User: The target is the protein-export protein SecB 1 from Francisella tularensis subsp. holarctica: MDQQAQPQFQIQKVYVKDLSFSIPNSDKIWTTNWKPELHTDLKVEATKLPEENTYETVLTLEVKVENDGMVAFEAEVKQAGIFTVANMQEAQIEHAKKAFCPNILYHYAREAISDLVISGGFPQLCLSAVNFDAMYQDSLKESADSKQH

The starting design is a 79-residue minibinder: NNGDDGDSFSATINLTLVVYPDPNDPDGFIVERDGSVEAEDDDEDADEEDVEEYERFMRSLAEQMLEQVQEAVIEALRQ

The predicted pose of the binder on its target:
Amino acid sequence: MDQQAQPQFQIQKVYVKDLSFSIPNSDKIWTTNWKPELHTDLKVEATKLPEENTYETVLTLEVKVENDGMVAFEAEVKQAGIFTVANMQEAQIEHAKKAFCPNILYHYAREAISDLVISGGFPQLCLSAVNFDAMYQDSLKESADSKQH
Amino acid sequence: NNGDDGDSFSATINLTLVVYPDPNDPDGFIVERDGSVEAEDDDEDADEEDVEEYERFMRSLAEQMLEQVQEAVIEALRQ
């Protein structure tokens, strides 16, 4: 239909919407043996904005570490971005909204968490990159194979 | 519907990872892993199969995140 329009993807802005860190048991945590229990929550939300084809994506990454039953630290970042996604097939737009945009934000979020943890005096958590895009494409191929029956 | 046509979604991954020294291997660690995924899509045109596909993607992402976090924690413990 509109074959003259070019696919459009733009990162309008990337920002930290919220950031927190605490060491609730700072009086005791430094003298215990290091036996970590890590809890991680990741939440992705995308909301359409009034500007055409524009969305705010918010990736919330929360890390809580308990050491031998005692909370060592809690860290949270709400990493946000405003993206324009237009002139693509519907499946490509869904891929951008649900995988590609969150993946961009995850790189910022994991660095923010790592910085907070080391600033708190704990061992560095060097989270490796995760490729949302590749995994999303793999999940689509598996679904297509299942539907061929 | 001029700019509010229900193109919102959310997905949540919860991961628990417990890492401690393996009493039977002085260089090893025991890792206990658990994860859950929930996804919601306000798109009125989304059907049940599309939601299931996204949940499958999010679960695969959660598993890779667990692997990466596990490697990072073990690396930190060796220092």

Where does it sit?

Advisor: Its first strand pairs with the target's backbone from Pro36 to Ala46, while its helix lies against target residues including Leu38, Val130, Phe132 and Met135. All structures and binding changes here are computational predictions, not observations.

User: Take this as the parent, to be replaced whenever a variant scores above it. What about p.Asp7His, p.Asn14Tyr and p.Phe57Met in the binder? Loop residue Asp7 touches target Lys48, strand residue Asn14 hydrogen-bonds to target Asp41, and helix residue Phe57 meets target Ala99, Phe132, Met135 and Tyr136.

Advisor: The modelled interaction gets weaker. No reliable pose emerges, so the loss cannot be traced to one mutation.

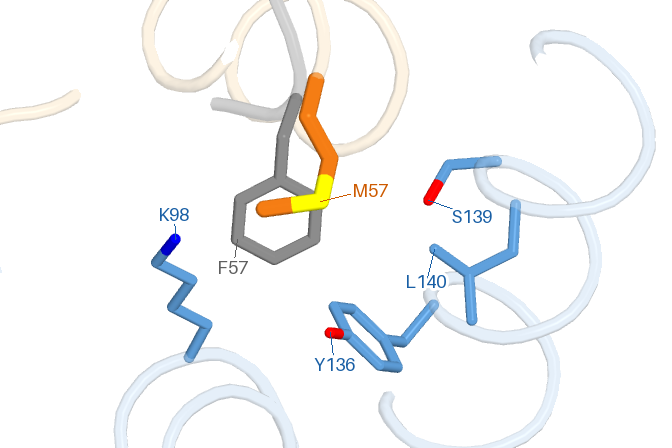
Binder p.Phe57Met, with the old binder overlaid on the new pose, the old side chain gray, the new orange, and target Lys98, Tyr136, Ser139 and Leu140 blue. Here and below, any dashes link polar atoms that lie close in one sampled model; the text follows the consensus of the predictions, so the two can differ.

User: And p.Leu15Met? This strand leucine rests on target Thr40 and pairs with its backbone.

Advisor: It scores level with the parent, which stays. Methionine keeps both contacts, apparently serving as a similar hydrophobic cover.

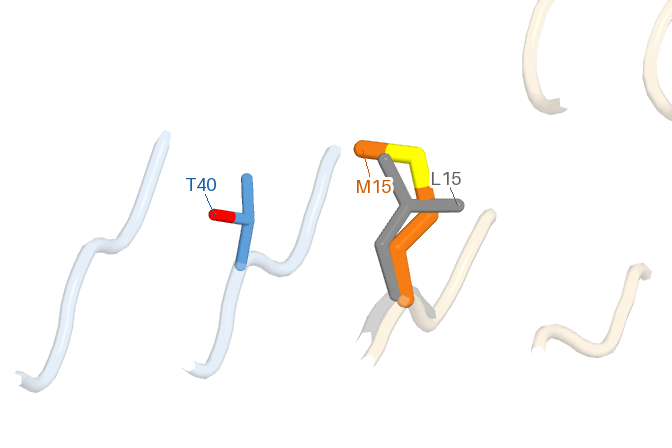
Binder p.Leu15Met beside target Thr40.

User: What does p.Asp7Gly do, where the loop touches target Lys48?

Advisor: The modelled interaction is essentially unchanged, so the parent stays. Glycine's backbone hydrogen-bonds to target Lys97, and the aspartate side chain seems dispensable.

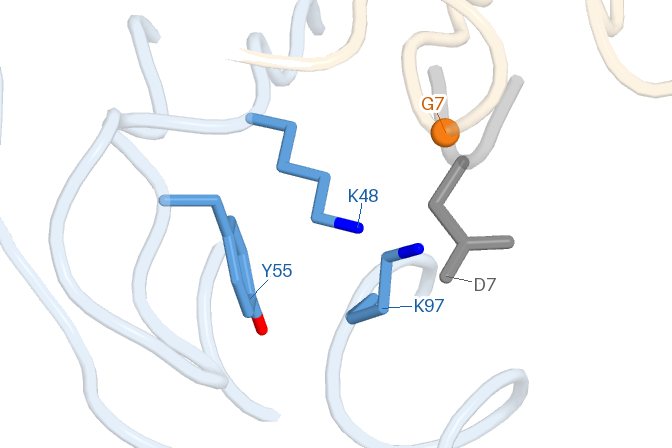
Binder p.Asp7Gly with target Lys48, Tyr55 and Lys97.

User: Suppose p.Asp7Gly comes with p.Thr12Ile and p.Leu61Val. Strand residue Thr12 grazes target Leu42 and Lys43, and helix residue Leu61 contacts target Val130, Phe132 and Met135.

Advisor: The modelled interaction gets stronger, making this the parent. Ile12 lies against target Lys43, while Val61 retains target Phe132 and Met135. Isoleucine suits strands and the smaller valine may fit more easily, but this variant separates neither effect.

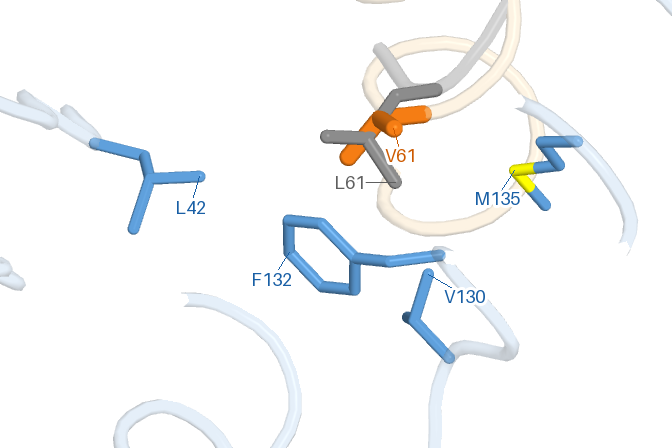
Binder p.Leu61Val among target Leu42, Val130, Phe132 and Met135.

User: How about p.Ile13Asn, p.Leu15Phe and p.Glu53Ser? Ile13 and Leu15 pair with and cover target Leu42 and Thr40. On the helix, Glu53 hydrogen-bonds to target Ser143 and forms a salt bridge with target Lys147.

Advisor: This scores far below the parent and cannot be placed confidently. A polar group against target Leu42, crowding at target Thr40 or the missing charge could each contribute.

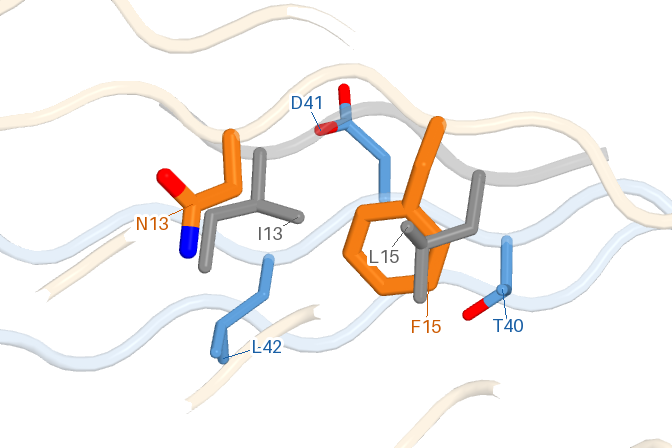
Binder p.Ile13Asn and p.Leu15Phe opposite target Thr40, Asp41 and Leu42.

User: What of p.Val18Ile, on the strand against target Glu37?

Advisor: It scores about the same and is not kept. Isoleucine touches the same glutamate, so its extra carbon seems to add little.

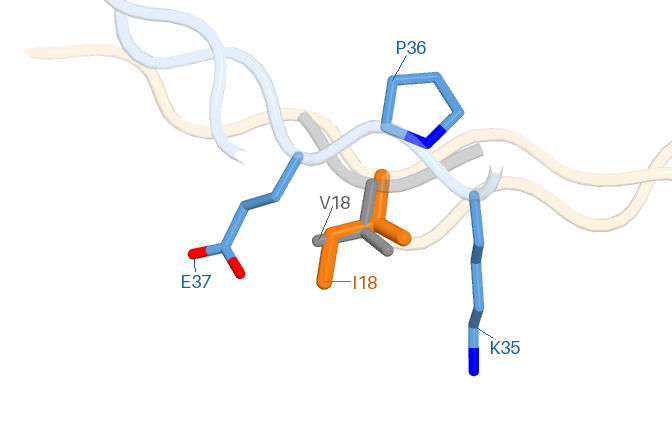
Binder p.Val18Ile near target Lys35, Pro36 and Glu37.

User: And p.Val73Met, where the helix meets target Leu38?

Advisor: It probably scores below the parent, which stays. Methionine reaches target Pro36 as well as Leu38, so its own contacts do not explain a drop.

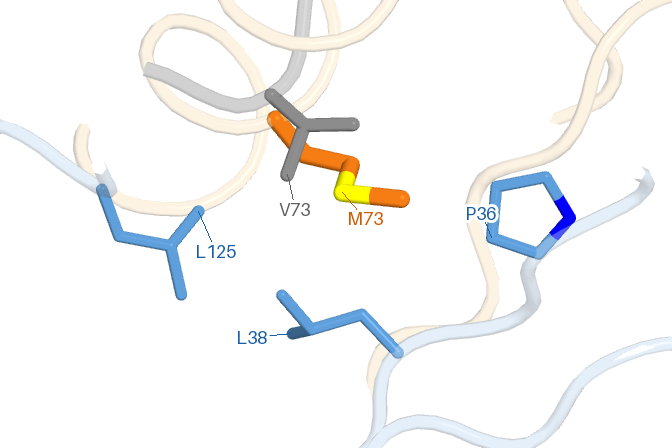
Binder p.Val73Met with target Pro36, Leu38 and Leu125.

User: Consider p.Ser10Glu, p.Ala11Leu and p.Ala72Tyr. On the strand, Ser10 touches target Glu45 and Ala11 pairs with target Val44. Helix residue Ala72 sits against target Leu125 and Leu127.

Advisor: The modelled interaction gets much weaker, with no dependable pose. Larger side chains may not fit where the alanines sit, and Glu10 may repel target Glu45.

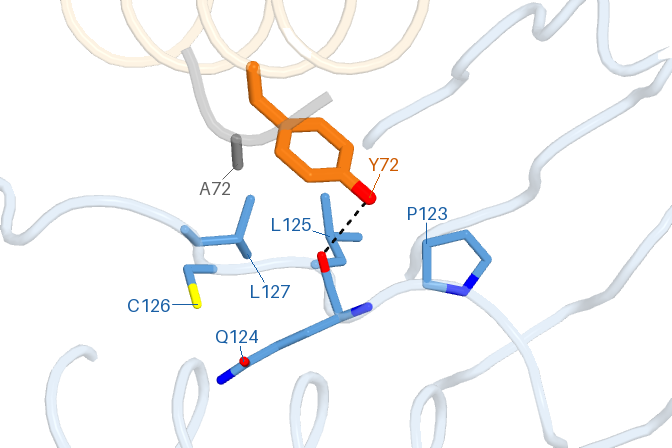
Binder p.Ala72Tyr beside target Pro123 through Leu127.

User: What about p.Leu15Gln, p.Val18His and p.Ala72Leu? The old residues contact target Thr40, Glu37, and Leu125 with Leu127, respectively.

Advisor: The variant scores far below the parent, and its placement is uncertain. Bulk at binder position 72 is again a suspect, as is a more polar strand.

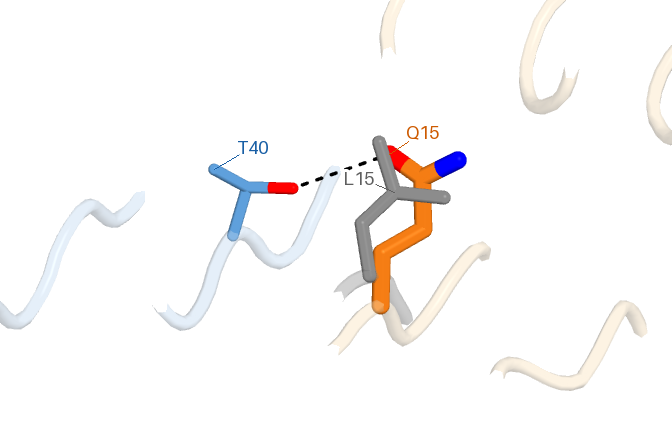
Binder p.Leu15Gln opposite target Thr40.

User: And p.Ser8Gln? This loop serine hydrogen-bonds to the backbone of target Ala46.

Advisor: The modelled interaction holds steady, and the parent stays. Glutamine only brushes target Glu45, Ala46 and Thr47, suggesting that the hydrogen bond matters little.

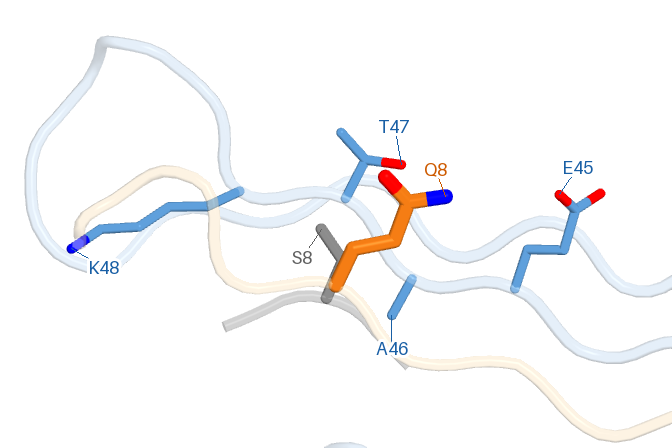
Binder p.Ser8Gln alongside target Glu45 through Lys48.

User: What if p.Val18Ile and p.Val73Met accompany p.Ser60Leu? The valines touch target Glu37 and Leu38, and helix residue Ser60 touches target Met135.

Advisor: This scores above the parent, and all three carry forward. Leu60 spans target Met135, Asp138 and Ser139, while Ile18 and Met73 repeat their earlier contacts. Since neither of those helps alone, the likely source is leucine's broader coverage of the target helix.

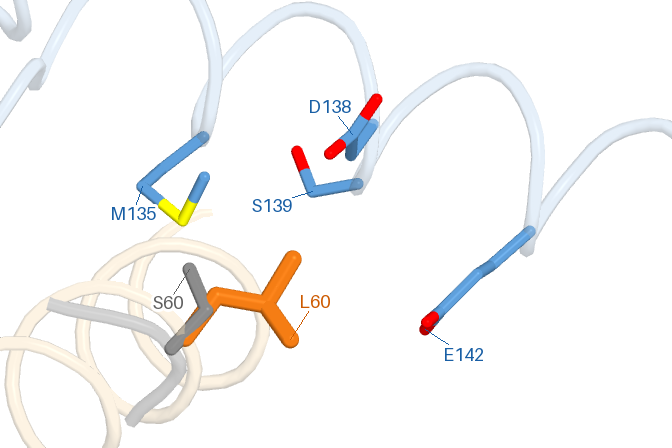
Binder p.Ser60Leu against target Met135, Asp138, Ser139 and Glu142.

User: How do p.Leu17Ile, p.Tyr54Phe and p.Met73Val fare? Strand residue Leu17 pairs with target Leu38, helix residue Tyr54 leans on target Lys98, and Met73 covers target Pro36 and Leu38.

Advisor: Together they weaken the modelled interaction. Ile17 keeps the pairing and Phe54 the lysine contact, while Val73 hardly reaches the target. Yet valine there does no worse than methionine in an earlier parent, so the cause is unresolved.

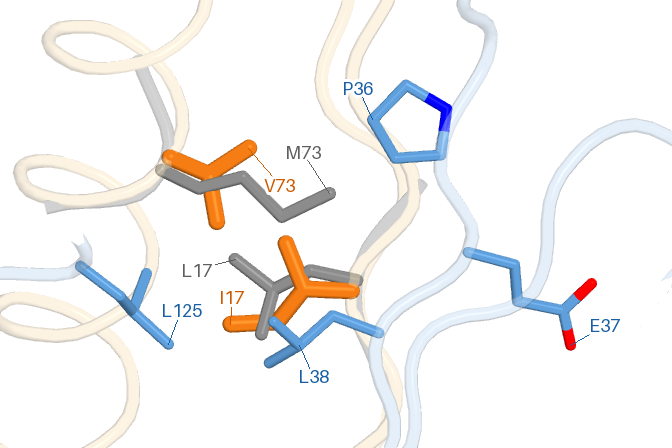
Binder p.Met73Val and p.Leu17Ile with target Pro36, Glu37, Leu38 and Leu125.

User: What about p.Met65Trp, where the helix touches target Leu42?

Advisor: The modelled interaction gets stronger, and this becomes the parent. Tryptophan contacts target Thr40, Asp41, Leu42, Leu61, Tyr106 and Val130. Its broad ring probably fills a largely hydrophobic hollow that methionine leaves partly empty.

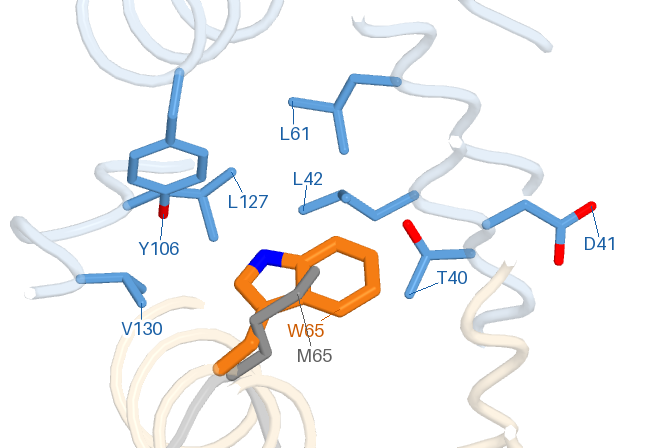
Binder p.Met65Trp among target Thr40, Leu42, Leu61, Tyr106 and Val130.

User: And p.Tyr20Trp, on the strand against target Lys35?

Advisor: It scores on a par with the parent and is not kept. Tryptophan rests on the same lysine, where either ring apparently suffices.

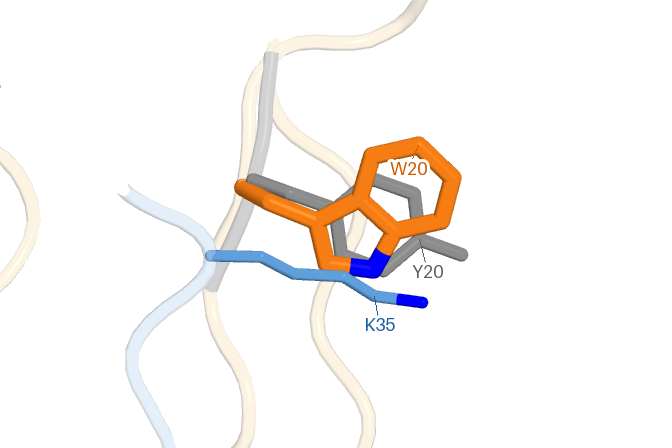
Binder p.Tyr20Trp beside target Lys35.

User: Take p.Phe9Leu, p.Ile12Tyr and p.Phe57Trp. Strand residue Phe9 pairs with target Ala46 and touches target Lys97 and Lys98. Ile12 meets target Lys43, and Phe57 nestles among target Lys98, Ala99, Phe132, Met135 and Tyr136.

Advisor: The result scores far below the parent, without a trustworthy pose. The phenylalanine sites may need that particular size and shape, though Tyr12 could also be responsible.

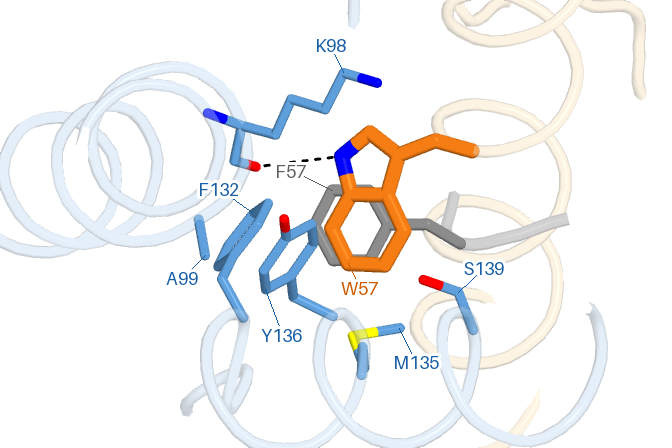
Binder p.Phe57Trp among target Lys98, Ala99, Phe132, Met135 and Tyr136.

User: What happens with p.Leu15Gln, p.Gln68Thr and p.Val69Lys? Leu15 covers target Thr40. On the helix, Gln68 hydrogen-bonds to target Ser128, and Val69 contacts target Leu38, Thr40 and Leu127.

Advisor: The modelled interaction gets far weaker, and the pose is unreliable. Burying lysine among leucines is plausibly costly, but Gln15 also appears in another variant with a large drop.

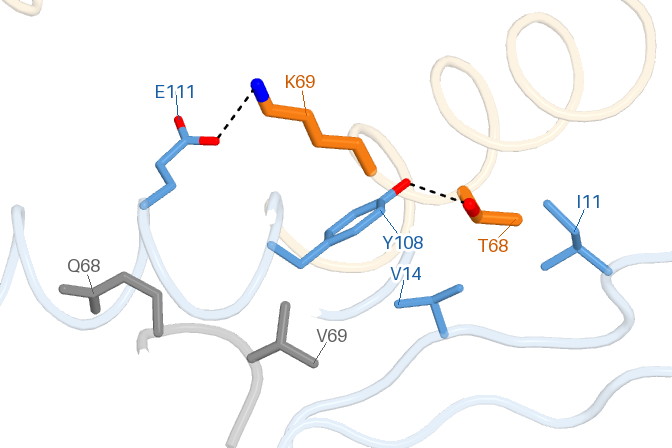
Binder p.Gln68Thr and p.Val69Lys, with the old binder overlaid on the new pose, near target Ile11, Val14, Tyr108 and Glu111.

User: And p.Gln68Ile, changing only that partner of target Ser128?

Advisor: It scores slightly above the parent and replaces it. Isoleucine lies against target Leu127, Ser128 and Val130, so hydrophobic contact seems to outweigh the lost hydrogen bond narrowly.

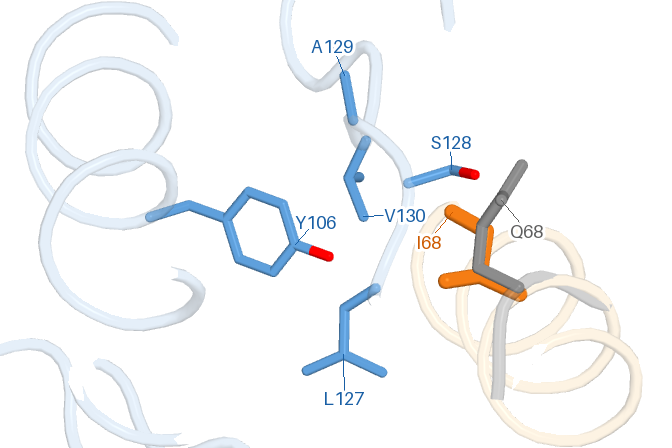
Binder p.Gln68Ile with target Tyr106 and Leu127 through Val130.

User: What about p.Ile12Thr? The isoleucine now touches target Asp41 and Lys43.

Advisor: The modelled interaction is much the same, so Ile12 stays. Threonine only skims target Leu42 and Lys43, suggesting that packing here is optional. That hints at p.Leu61Val behind the earlier shared gain, though the background differs.

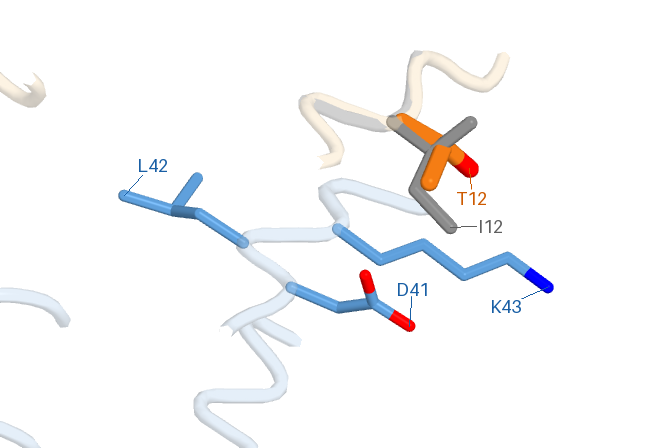
Binder p.Ile12Thr opposite target Asp41, Leu42 and Lys43.

User: Which design is best overall?

Advisor: The one carrying p.Asp7Gly, p.Thr12Ile, p.Val18Ile, p.Ser60Leu, p.Leu61Val, p.Met65Trp, p.Gln68Ile and p.Val73Met. It scores far above the start, with a confidently predicted interface.

Its sequence is: NNGDDGGSFSAIINLTLIVYPDPNDPDGFIVERDGSVEAEDDDEDADEEDVEEYERFMRLVAEQWLEIVQEAMIEALRQ

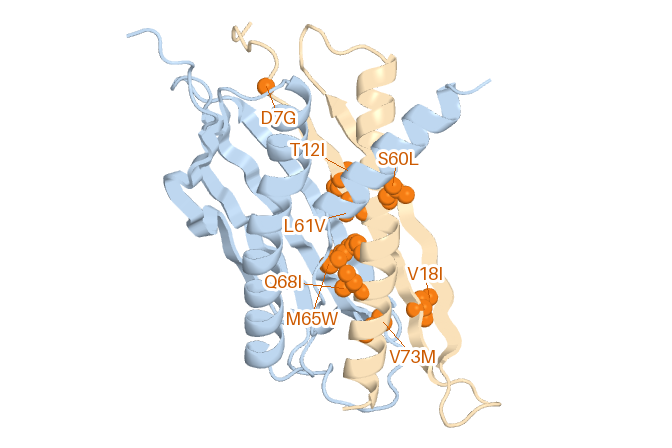
The whole complex, with the target pale blue, the binder pale orange and side chains that differ from the start as orange spheres.

User: What does this target want from a binder?

Advisor: The predictions favor a paired strand backed by a helix with a hydrophobic face. Alternating binder residues from Phe9 to Val19 supply the backbone hydrogen bonds, with Phe9, Ile13 and Leu15 adding nonpolar packing. Methionine also serves at position 15.

On the binder helix, the clearest preference is a large aromatic at 65, reaching target Leu42, Leu61 and Tyr106. Leucine at 60 probably helps, and isoleucine at 68 helps slightly. The best design also has Phe57 and Val61 against target Phe132 and Met135, a nonpolar Val69 and a small Ala72. Binder positions 7, 8, 12, 18 and 20 tolerate the single mutations tried, with little predicted gain.

The predictions disfavor variants with polar residues at binder positions 13 or 15, charge at 69, bulk at 11 or 72, or replacements for Phe9 or Phe57. Those warnings come from combined mutations, so each remains an inference.